# Mutations in a nanobody designed against an exonuclease domain-containing protein

A tryptophan in a helical stretch offers its broad indole ring at the site studied here, on an exonuclease domain-containing protein from Pseudomonadota. All structures and binding effects are computed, not measured.

Target sequence: MPLPVIIDIEASGFGRGSYPVEIGYFAPDGESYCTLILPEPGWTHWDSSAEKVHGITREVLASHGKPAAEVCLALNRSLHGKKVYCDGWAHDYVWLAVMYDAVGLIPSFQLKDLRELLSDCSKSLWHPTRALIETRHAMRRHRASGDARILAETLLETTRQCGGDLQI

Starting nanobody: EVQLVESGGGLVQTGGSLRLSCTASGSISSFLIMGWYRQVPGTQYELVAGIANNGDTNYEDSVKGRFTISRDNAKNTLYLQMNSLKPEDTGMYYCAGTLRGENRRSWGQGTQVTVSS

This is the structural model for those sequences.
Amino acid sequence: MPLPVIIDIEASGFGRGSYPVEIGYFAPDGESYCTLILPEPGWTHWDSSAEKVHGITREVLASHGKPAAEVCLALNRSLHGKKVYCDGWAHDYVWLAVMYDAVGLIPSFQLKDLRELLSDCSKSLWHPTRALIETRHAMRRHRASGDARILAETLLETTRQCGGDLQI
Amino acid sequence: EVQLVESGGGLVQTGGSLRLSCTASGSISSFLIMGWYRQVPGTQYELVAGIANNGDTNYEDSVKGRFTISRDNAKNTLYLQMNSLKPEDTGMYYCAGTLRGENRRSWGQGTQVTVSS
Repeated sequence: MPLPVIIDIEASGFGRGSYPVEIGYFAPDGESYCTLILPEPGWTHWDSSAEKVHGITREVLASHGKPAAEVCLALNRSLHGKKVYCDGWAHDYVWLAVMYDAVGLIPSFQLKDLRELLSDCSKSLWHPTRALIETRHAMRRHRASGDARILAETLLETTRQCGGDLQI
Repeated sequence: EVQLVESGGGLVQTGGSLRLSCTASGSISSFLIMGWYRQVPGTQYELVAGIANNGDTNYEDSVKGRFTISRDNAKNTLYLQMNSLKPEDTGMYYCAGTLRGENRRSWGQGTQVTVSS
């Protein structure tokens, strides 16, 4: 059963002026990608409660973030023409748009809701299965690529338990 | 502050149809995403149907094929066409959306849909 490409985005917080700070994906071949995003000029929003969740400081972004234009071009090259699935479609679409608008580019891929791939059976098993997989990996949910991997494994396991195949 | 006002709810028989409308105080074309949400008993709002500014749509599985979301920029209105209604579609339906440059949803006050058997 082929895994879909799953993407996850961490942000400066919620609210007016928020922007993505980390983006990562997990691909069907098991390859992962993750990058911090250097804030564009004028991206000054910062929510300390969001920082406590994702663990990314403004200093780390300034020191290790890649320019947003470089990130957008890399995503477009890697994901061109693909359907890319996410857990929070409405929020992730907005954060993706914030980044691409700032640099005058357009995504070359389509963002889809991961729930589109879930049967009713898979939906009912989702939360306990995700929790088990998080425990099995002994992961903290601090990085976008790690969260994307957990989502991919949860999708795979719930699909197996429910006896179906992914419809991509 | 953007305001969203829903209308079109009501009482309808199983198998019937309703069309919900949501009018925005600002230009609807400025929204990156708009959608219809219904309140799940207990606490949470669930996205029933969403539409992005690029035209992509997202539907809850239980309403696919029966509900259609659309935008009319000239009328500054978001629609939800609800066909083949079932008693389980009963609930309070809210229009919500996110303007470009914001990452916070603006919510309407809701409109009641009741489907009788």

Numbering runs sequentially along each chain and follows no antibody scheme. The tryptophan, Trp89, forms a largely nonpolar target surface with Ala90, Tyr93, Val94 and Ala97. Against this surface the starting binder places Leu32 and Ile33 from CDR1, Ala52 and Asn58 from CDR2, and Thr98 and Asn103 from CDR3. Binder Asn53, Asp56 and Asn58 hydrogen-bond to target Tyr93, Gln110 and Asp113, respectively, and binder Arg100 forms a salt bridge with target Asp101. Each trial mutates the binder and is compared with the parent, the best design up to that point.

(1) The pair p.Asp56Thr + p.Arg104Pro is expected to give a much weaker binder. In the parent, Asp56 lies against and hydrogen-bonds to Gln110 on a target strand, while Arg104 grazes target Gly15. The variant has no reliable placement. Threonine may miss the bond, or proline may distort CDR3.

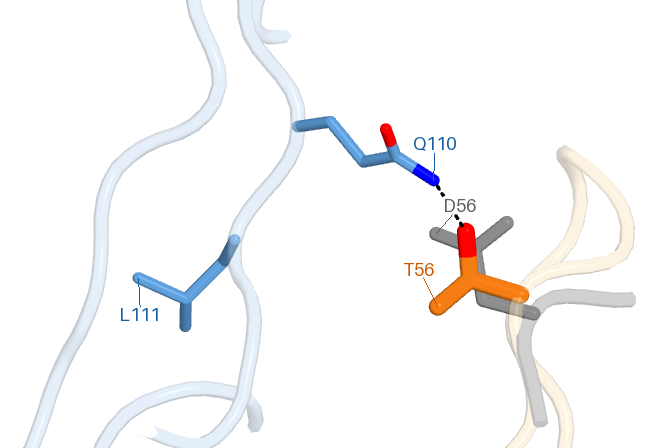
The p.Asp56Thr site, with the old side chain in gray, the new one in orange, and target Gln110 and Leu111 in blue. Only one of the repeated predictions is pictured each time, with dashes for its possible hydrogen bonds; some don't hold up in repeat predictions, and the text doesn't count them.

(2) With p.Asp56Leu + p.Gly101Leu, the nanobody is expected to be a far weaker binder. Leucine's side chain cannot replace the hydrogen bond to target Gln110. Binder Gly101 has no consistent contact, although its flexibility may matter to CDR3. No dependable complex emerges, so both explanations are inferences from the parent.

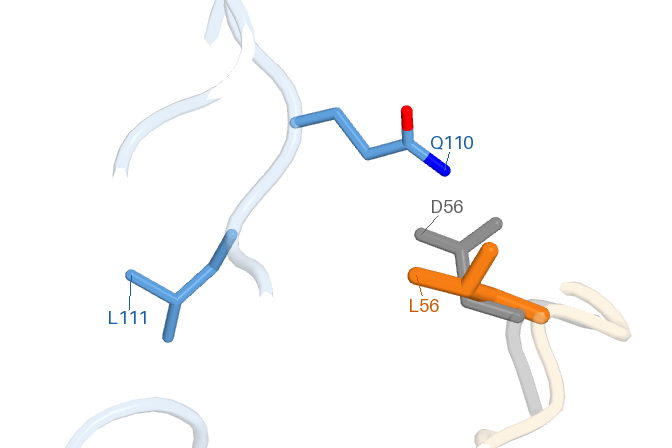
The p.Asp56Leu mutation beside target Gln110 and Leu111, with the variant overlaid on the parent's pose.

(3) Combining p.Asn53Arg + p.Asn103Ser is expected to produce a much weaker binder. The parent's asparagines bond to target Tyr93 and rest on target Val94, respectively. The variant's position is uncertain, but arginine may be too long for the first contact and serine too small for the second.

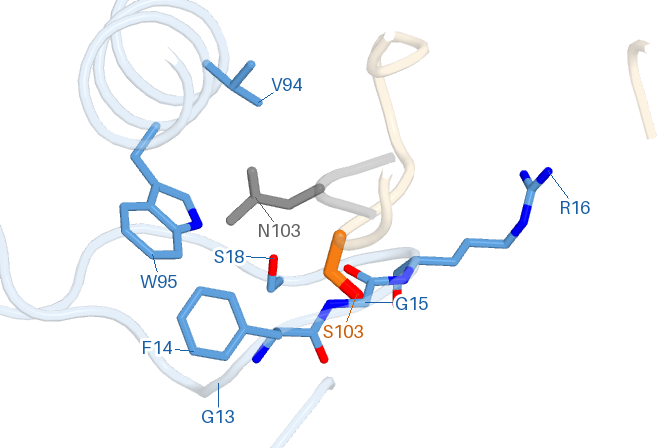
The p.Asn103Ser mutation, overlaid on the parent's pose, near target Gly15, Arg16, Ser18, Val94 and Trp95.

(4) The p.Leu32Lys + p.Asn58Lys variant is expected to be a far weaker binder. In the parent, Leu32 covers target Val94 and Ala97, and Asn58 spans target Trp89 and Asp113. The variant finds no convincing binding position. Lysine could in principle pair with Asp113, but placing charges against nonpolar surfaces probably costs more.

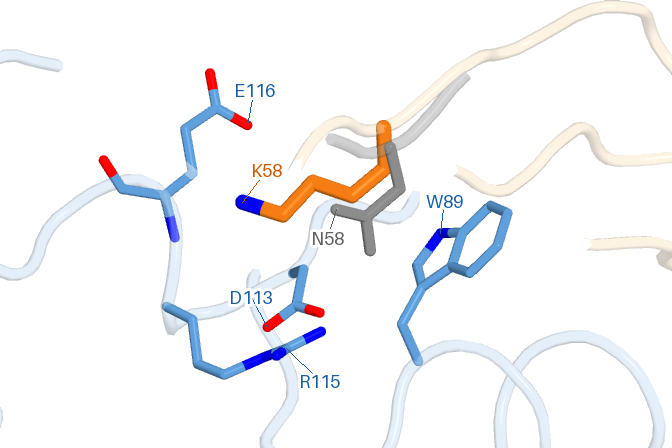
The p.Asn58Lys mutation, superimposed on the parent's pose, with target Trp89, Asp113, Arg115 and Glu116.

(5) Introducing p.Asn53Asp + p.Asn103Thr is expected to yield a stronger binder, and this variant becomes the parent. Asp53 preserves the hydrogen bond to target Tyr93. Thr103 still rests on target Val94 and now also engages a target loop, bonding to the backbone of Gly15, Gly17 and Ser18 and to the Ser18 side chain. Threonine's hydroxyl and methyl groups seem suited to this junction of polar loop and nonpolar helix, although the trial does not separate the two mutations.

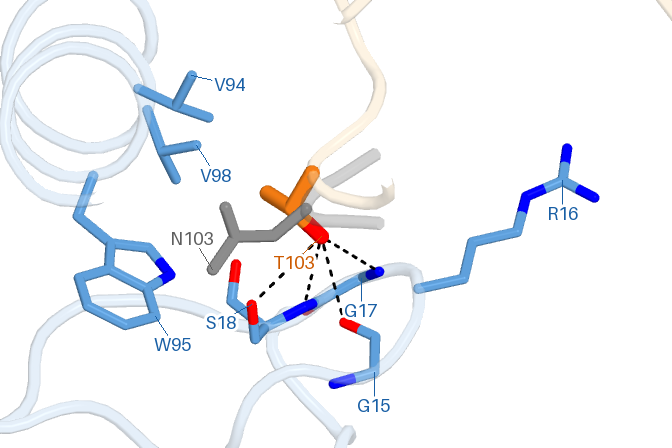
The p.Asn103Thr mutation among target Gly15 to Ser18, Val94, Trp95 and Val98.

(6) For p.Gly50Ser + p.Asp56Glu, the expectation is a much weaker binder. Gly50 sits at the edge of target Trp89, where even serine might crowd the ring. Glutamate retains the charge of Asp56 but may overshoot target Gln110. Without a trustworthy pose, neither explanation can be checked.

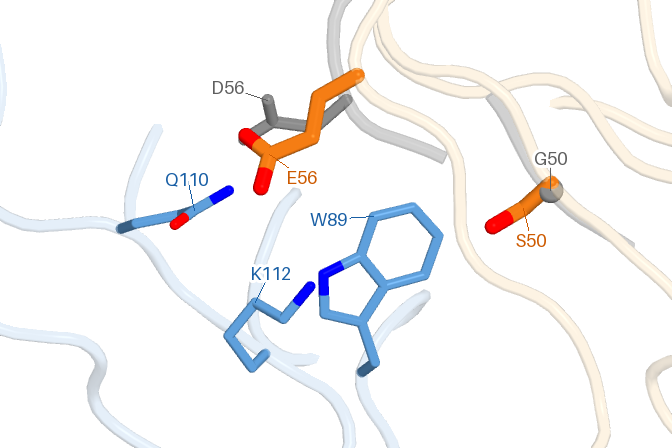
The p.Gly50Ser + p.Asp56Glu pair, overlaid on the parent's pose, with target Trp89, Gln110 and Lys112.

(7) The triple mutant p.Asp53Ile + p.Asn54Pro + p.Arg104Tyr is expected to be a weaker binder. The bond from position 53 to target Tyr93 now involves backbone, and Pro54 only brushes that tyrosine, as asparagine does. Tyr104 lies against target Arg16, like the arginine it replaces. These modest contact changes do not clearly explain the decline.

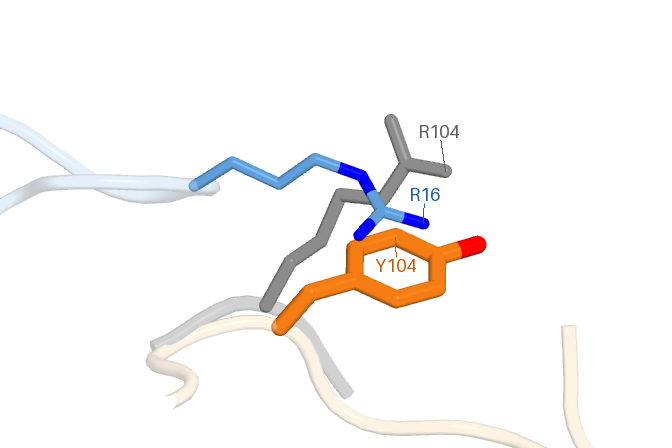
The p.Arg104Tyr mutation next to target Arg16.

(8) With p.Leu32Val + p.Ile33Leu + p.Arg104Gly, the design is expected to be a much stronger binder, and all three mutations are carried forward. The CDR1 residues exchange partners: position 32 moves from target Val94 to Tyr93 while keeping Ala97, and position 33 moves from target Tyr93 to Val94 while keeping Trp89 and Ala90. Gly104 merely skims the target loop, removing a positive charge from beside target Arg16. Binder Thr103 gains packing against target Trp95 and Val98, although binder Arg105 loses a hydrogen bond to target His91. Better nonpolar fit and less repulsion may both contribute.

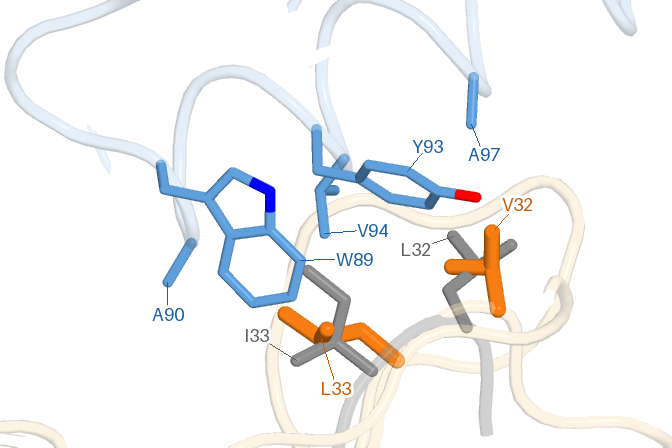
The p.Leu32Val + p.Ile33Leu pair against target Trp89, Ala90, Tyr93, Val94 and Ala97.

(9) Restoring three starting residues through p.Val32Leu + p.Thr103Asn + p.Gly104Arg is expected to give a far weaker binder. Leu32 keeps target Ala97 but loses Tyr93. Asn103 retains target Ser18 and Val94, yet gives up the bonds to Gly15 and Gly17 and the packing with Trp95 and Val98. Arg104 brings like charge close to target Arg16. Leu33 remains, so it appears insufficient by itself to sustain the previous gain.

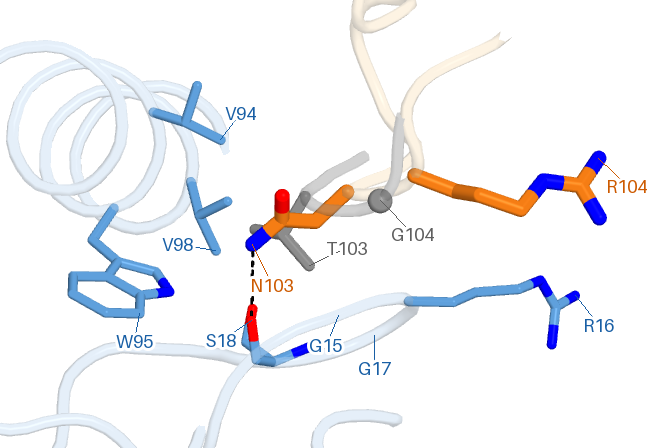
The p.Thr103Asn + p.Gly104Arg pair with target Gly15 to Ser18, Val94, Trp95 and Val98.

(10) The combination p.Asn58Ser + p.Gly104Asp + p.Arg105Lys is expected to make a weaker binder. Ser58 still meets target Trp89 and bonds to Asp113, but no longer packs against the latter. Asp104 touches target Arg16 without forming a salt bridge, and Lys105 stays peripheral. Binder Thr103 loses target Trp95 and Val98, suggesting that its seating benefits from a neighbouring glycine.

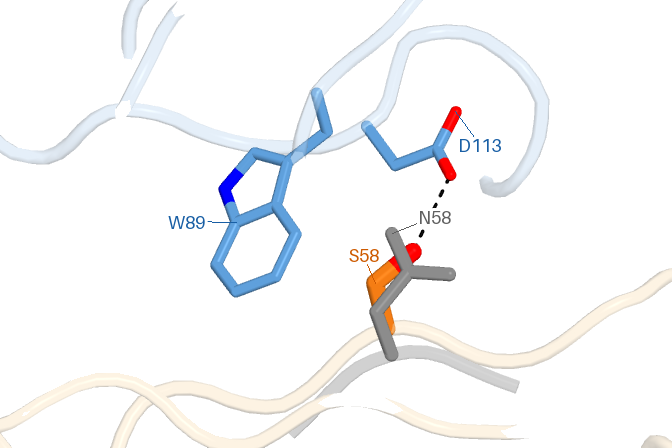
The p.Asn58Ser mutation with target Trp89 and Asp113.

(11) A nanobody carrying p.Ala52Tyr + p.Asp56Tyr + p.Thr103Ile is expected to be a much weaker binder. It cannot be placed with confidence, but the parent suggests several causes. Tyr52 may crowd target Trp89 and Tyr93, Tyr56 replaces the aspartate that bonds to target Gln110, and Ile103 has no hydroxyl to offer the target loop.

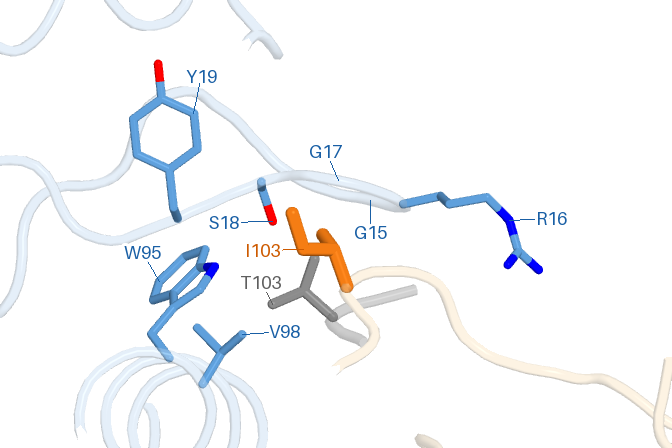
The p.Thr103Ile mutation, overlaid on the parent's pose, near target Gly15 to Tyr19, Trp95 and Val98.

(12) From p.Asn58Ser + p.Thr103Ser, a weaker binder is expected. The nanobody adopts a different pose, in which Ser58 has no stable partner and Ser103 lies against target Glu40, away from the original loop. Serine keeps threonine's hydroxyl but lacks its methyl group, which may help hold CDR3 in place. The shorter side chain at position 58 could also be responsible.

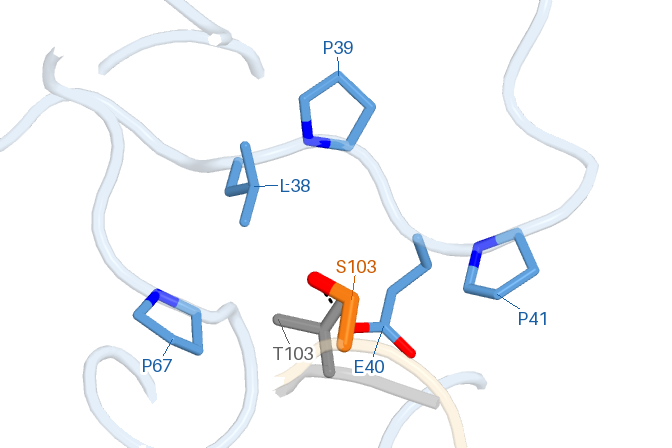
The p.Thr103Ser mutation near target Leu38 to Pro41 and Pro67, with the parent overlaid on the variant's pose.

(13) The p.Asn54Leu + p.Asn58Trp + p.Arg105Gln variant is expected to be a far weaker binder. The pose shifts, and none of the new side chains keeps a consistent contact. Binder Asp61 also loses its packing with target Lys123, as does binder Thr103 with target Trp95. Because Asn54 and Arg105 are marginal in the parent, excess bulk at position 58, beside target Trp89 and Asp113, is a plausible but unproven cause.

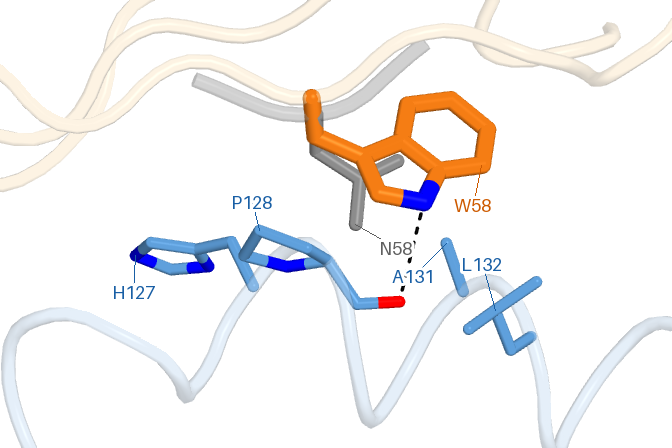
The p.Asn58Trp mutation near target His127, Pro128, Ala131 and Leu132, with the parent overlaid on the variant's pose.

(14) Pairing p.Ala52Tyr + p.Gly104Gln is expected to leave a much weaker binder. The parent's Ala52 fits its methyl group against target Trp89 and Tyr93, probably leaving little room for another ring. Glutamine may also restrict CDR3 where Gly104 passes the target loop. The variant has no credible bound arrangement.

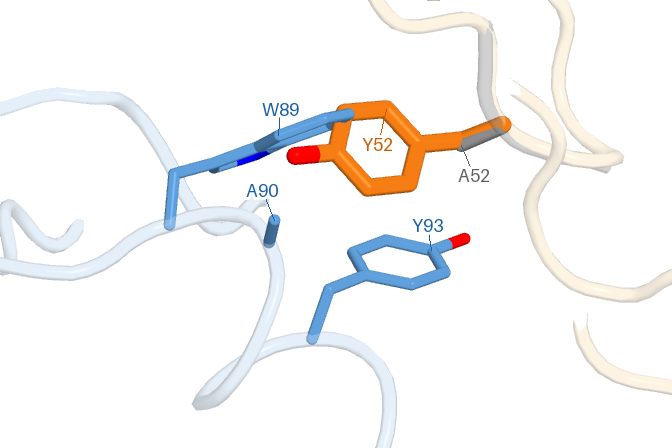
The p.Ala52Tyr mutation, superimposed on the parent's pose, with target Trp89, Ala90 and Tyr93.

(15) With p.Ala52Met + p.Arg105Ser, a far weaker binder is again expected, and the placement is unresolved. The parent's Arg105 only grazes target Arg16, Ala90 and His91, whereas Ala52 sits directly against the aromatic pair. Even flexible methionine may be too large there, although position 52 is not changed alone.

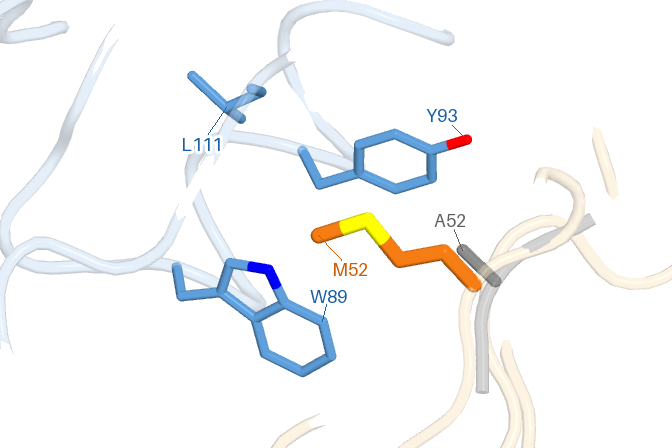
The p.Ala52Met mutation with target Trp89, Tyr93 and Leu111.

(16) The double mutant p.Val32Leu + p.Gly101Val is expected to be a weaker binder. Leu32 again keeps target Ala97 but loses Tyr93, against which binder Asn54 now packs. Val101 lacks even the glycine's faint contact with target Val98 and Asp101. Binder Thr103 loses its hydrogen bonds to target Gly15 and Ser18, suggesting that added bulk at either mutated site can unsettle contacts elsewhere.

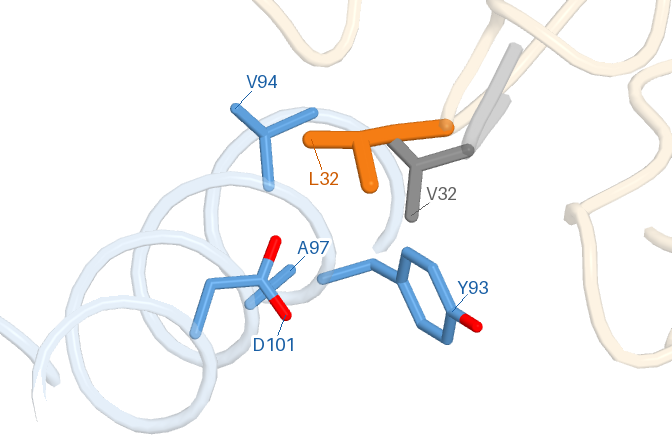
The p.Val32Leu mutation with target Tyr93, Val94, Ala97 and Asp101.

(17) Together, p.Val32Leu + p.Thr103Ser are expected to give a much weaker binder. The nanobody moves to another surface, with Leu32 on target Ala69, Glu70 and Leu73, and Ser103 bonded to target Glu40. Both designs that replace Thr103 with serine thus change pose, which supports a role for the methyl group without isolating it.

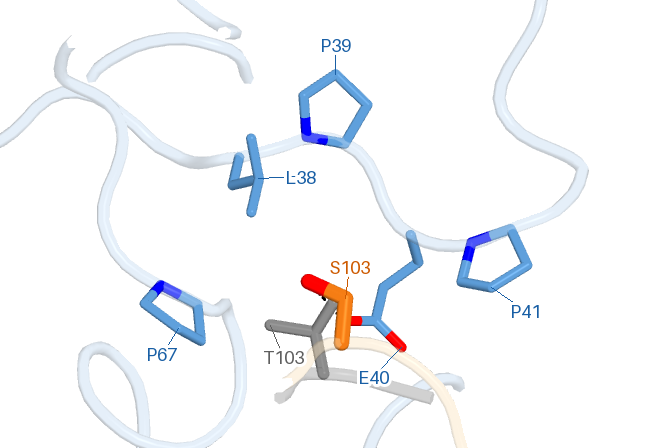
The p.Thr103Ser mutation beside target Leu38 to Pro41 and Pro67, with the parent superimposed on the variant's pose.

The best design overall comes from trial 8 and carries p.Leu32Val + p.Ile33Leu + p.Asn53Asp + p.Asn103Thr + p.Arg104Gly. It is expected to be a much stronger binder than the starting nanobody, and its interface is predicted with confidence.

Final nanobody: EVQLVESGGGLVQTGGSLRLSCTASGSISSFVLMGWYRQVPGTQYELVAGIADNGDTNYEDSVKGRFTISRDNAKNTLYLQMNSLKPEDTGMYYCAGTLRGETGRSWGQGTQVTVSS

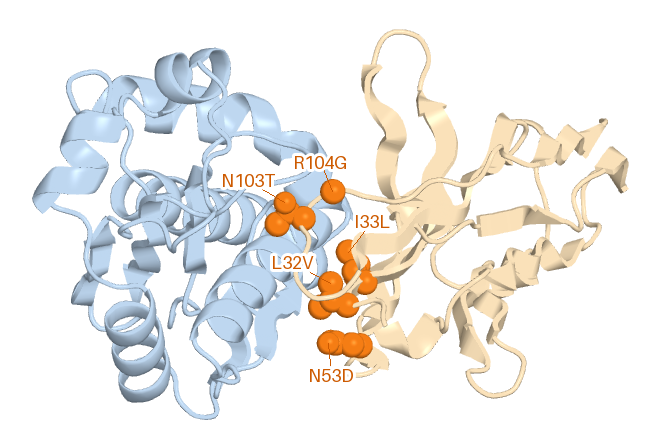
The whole final complex, with the target in pale blue, the binder in pale orange, and side chains that differ from the start as orange spheres.

Against this target, the predictions favor compact nonpolar side chains over the helical surface from Trp89 to Ala97. The binder supplies Val32, Leu33 and a small Ala52, supported by Thr98 and framework Leu47. At position 103 they favor threonine, which bonds to the target's Gly15 to Ser18 loop while packing against Val94, Trp95 and Val98, with glycine following at binder position 104.

Short polar side chains line this core: binder Asp53, Asp56 and Asn58 bond to target Tyr93, Gln110 and Asp113. Salt bridges join binder Asp61 to target Arg115 and Lys123, binder Arg100 to target Asp101, and binder Glu102 to target Arg16, although no trial mutates these residues.

The predictions disfavor bulk at binder positions 52 and 58, replacement of Asp56 or Thr103, a return to leucine at 32, and positive charge at 104 beside target Arg16. Because every trial combines mutations, each of these single-position preferences remains an inference.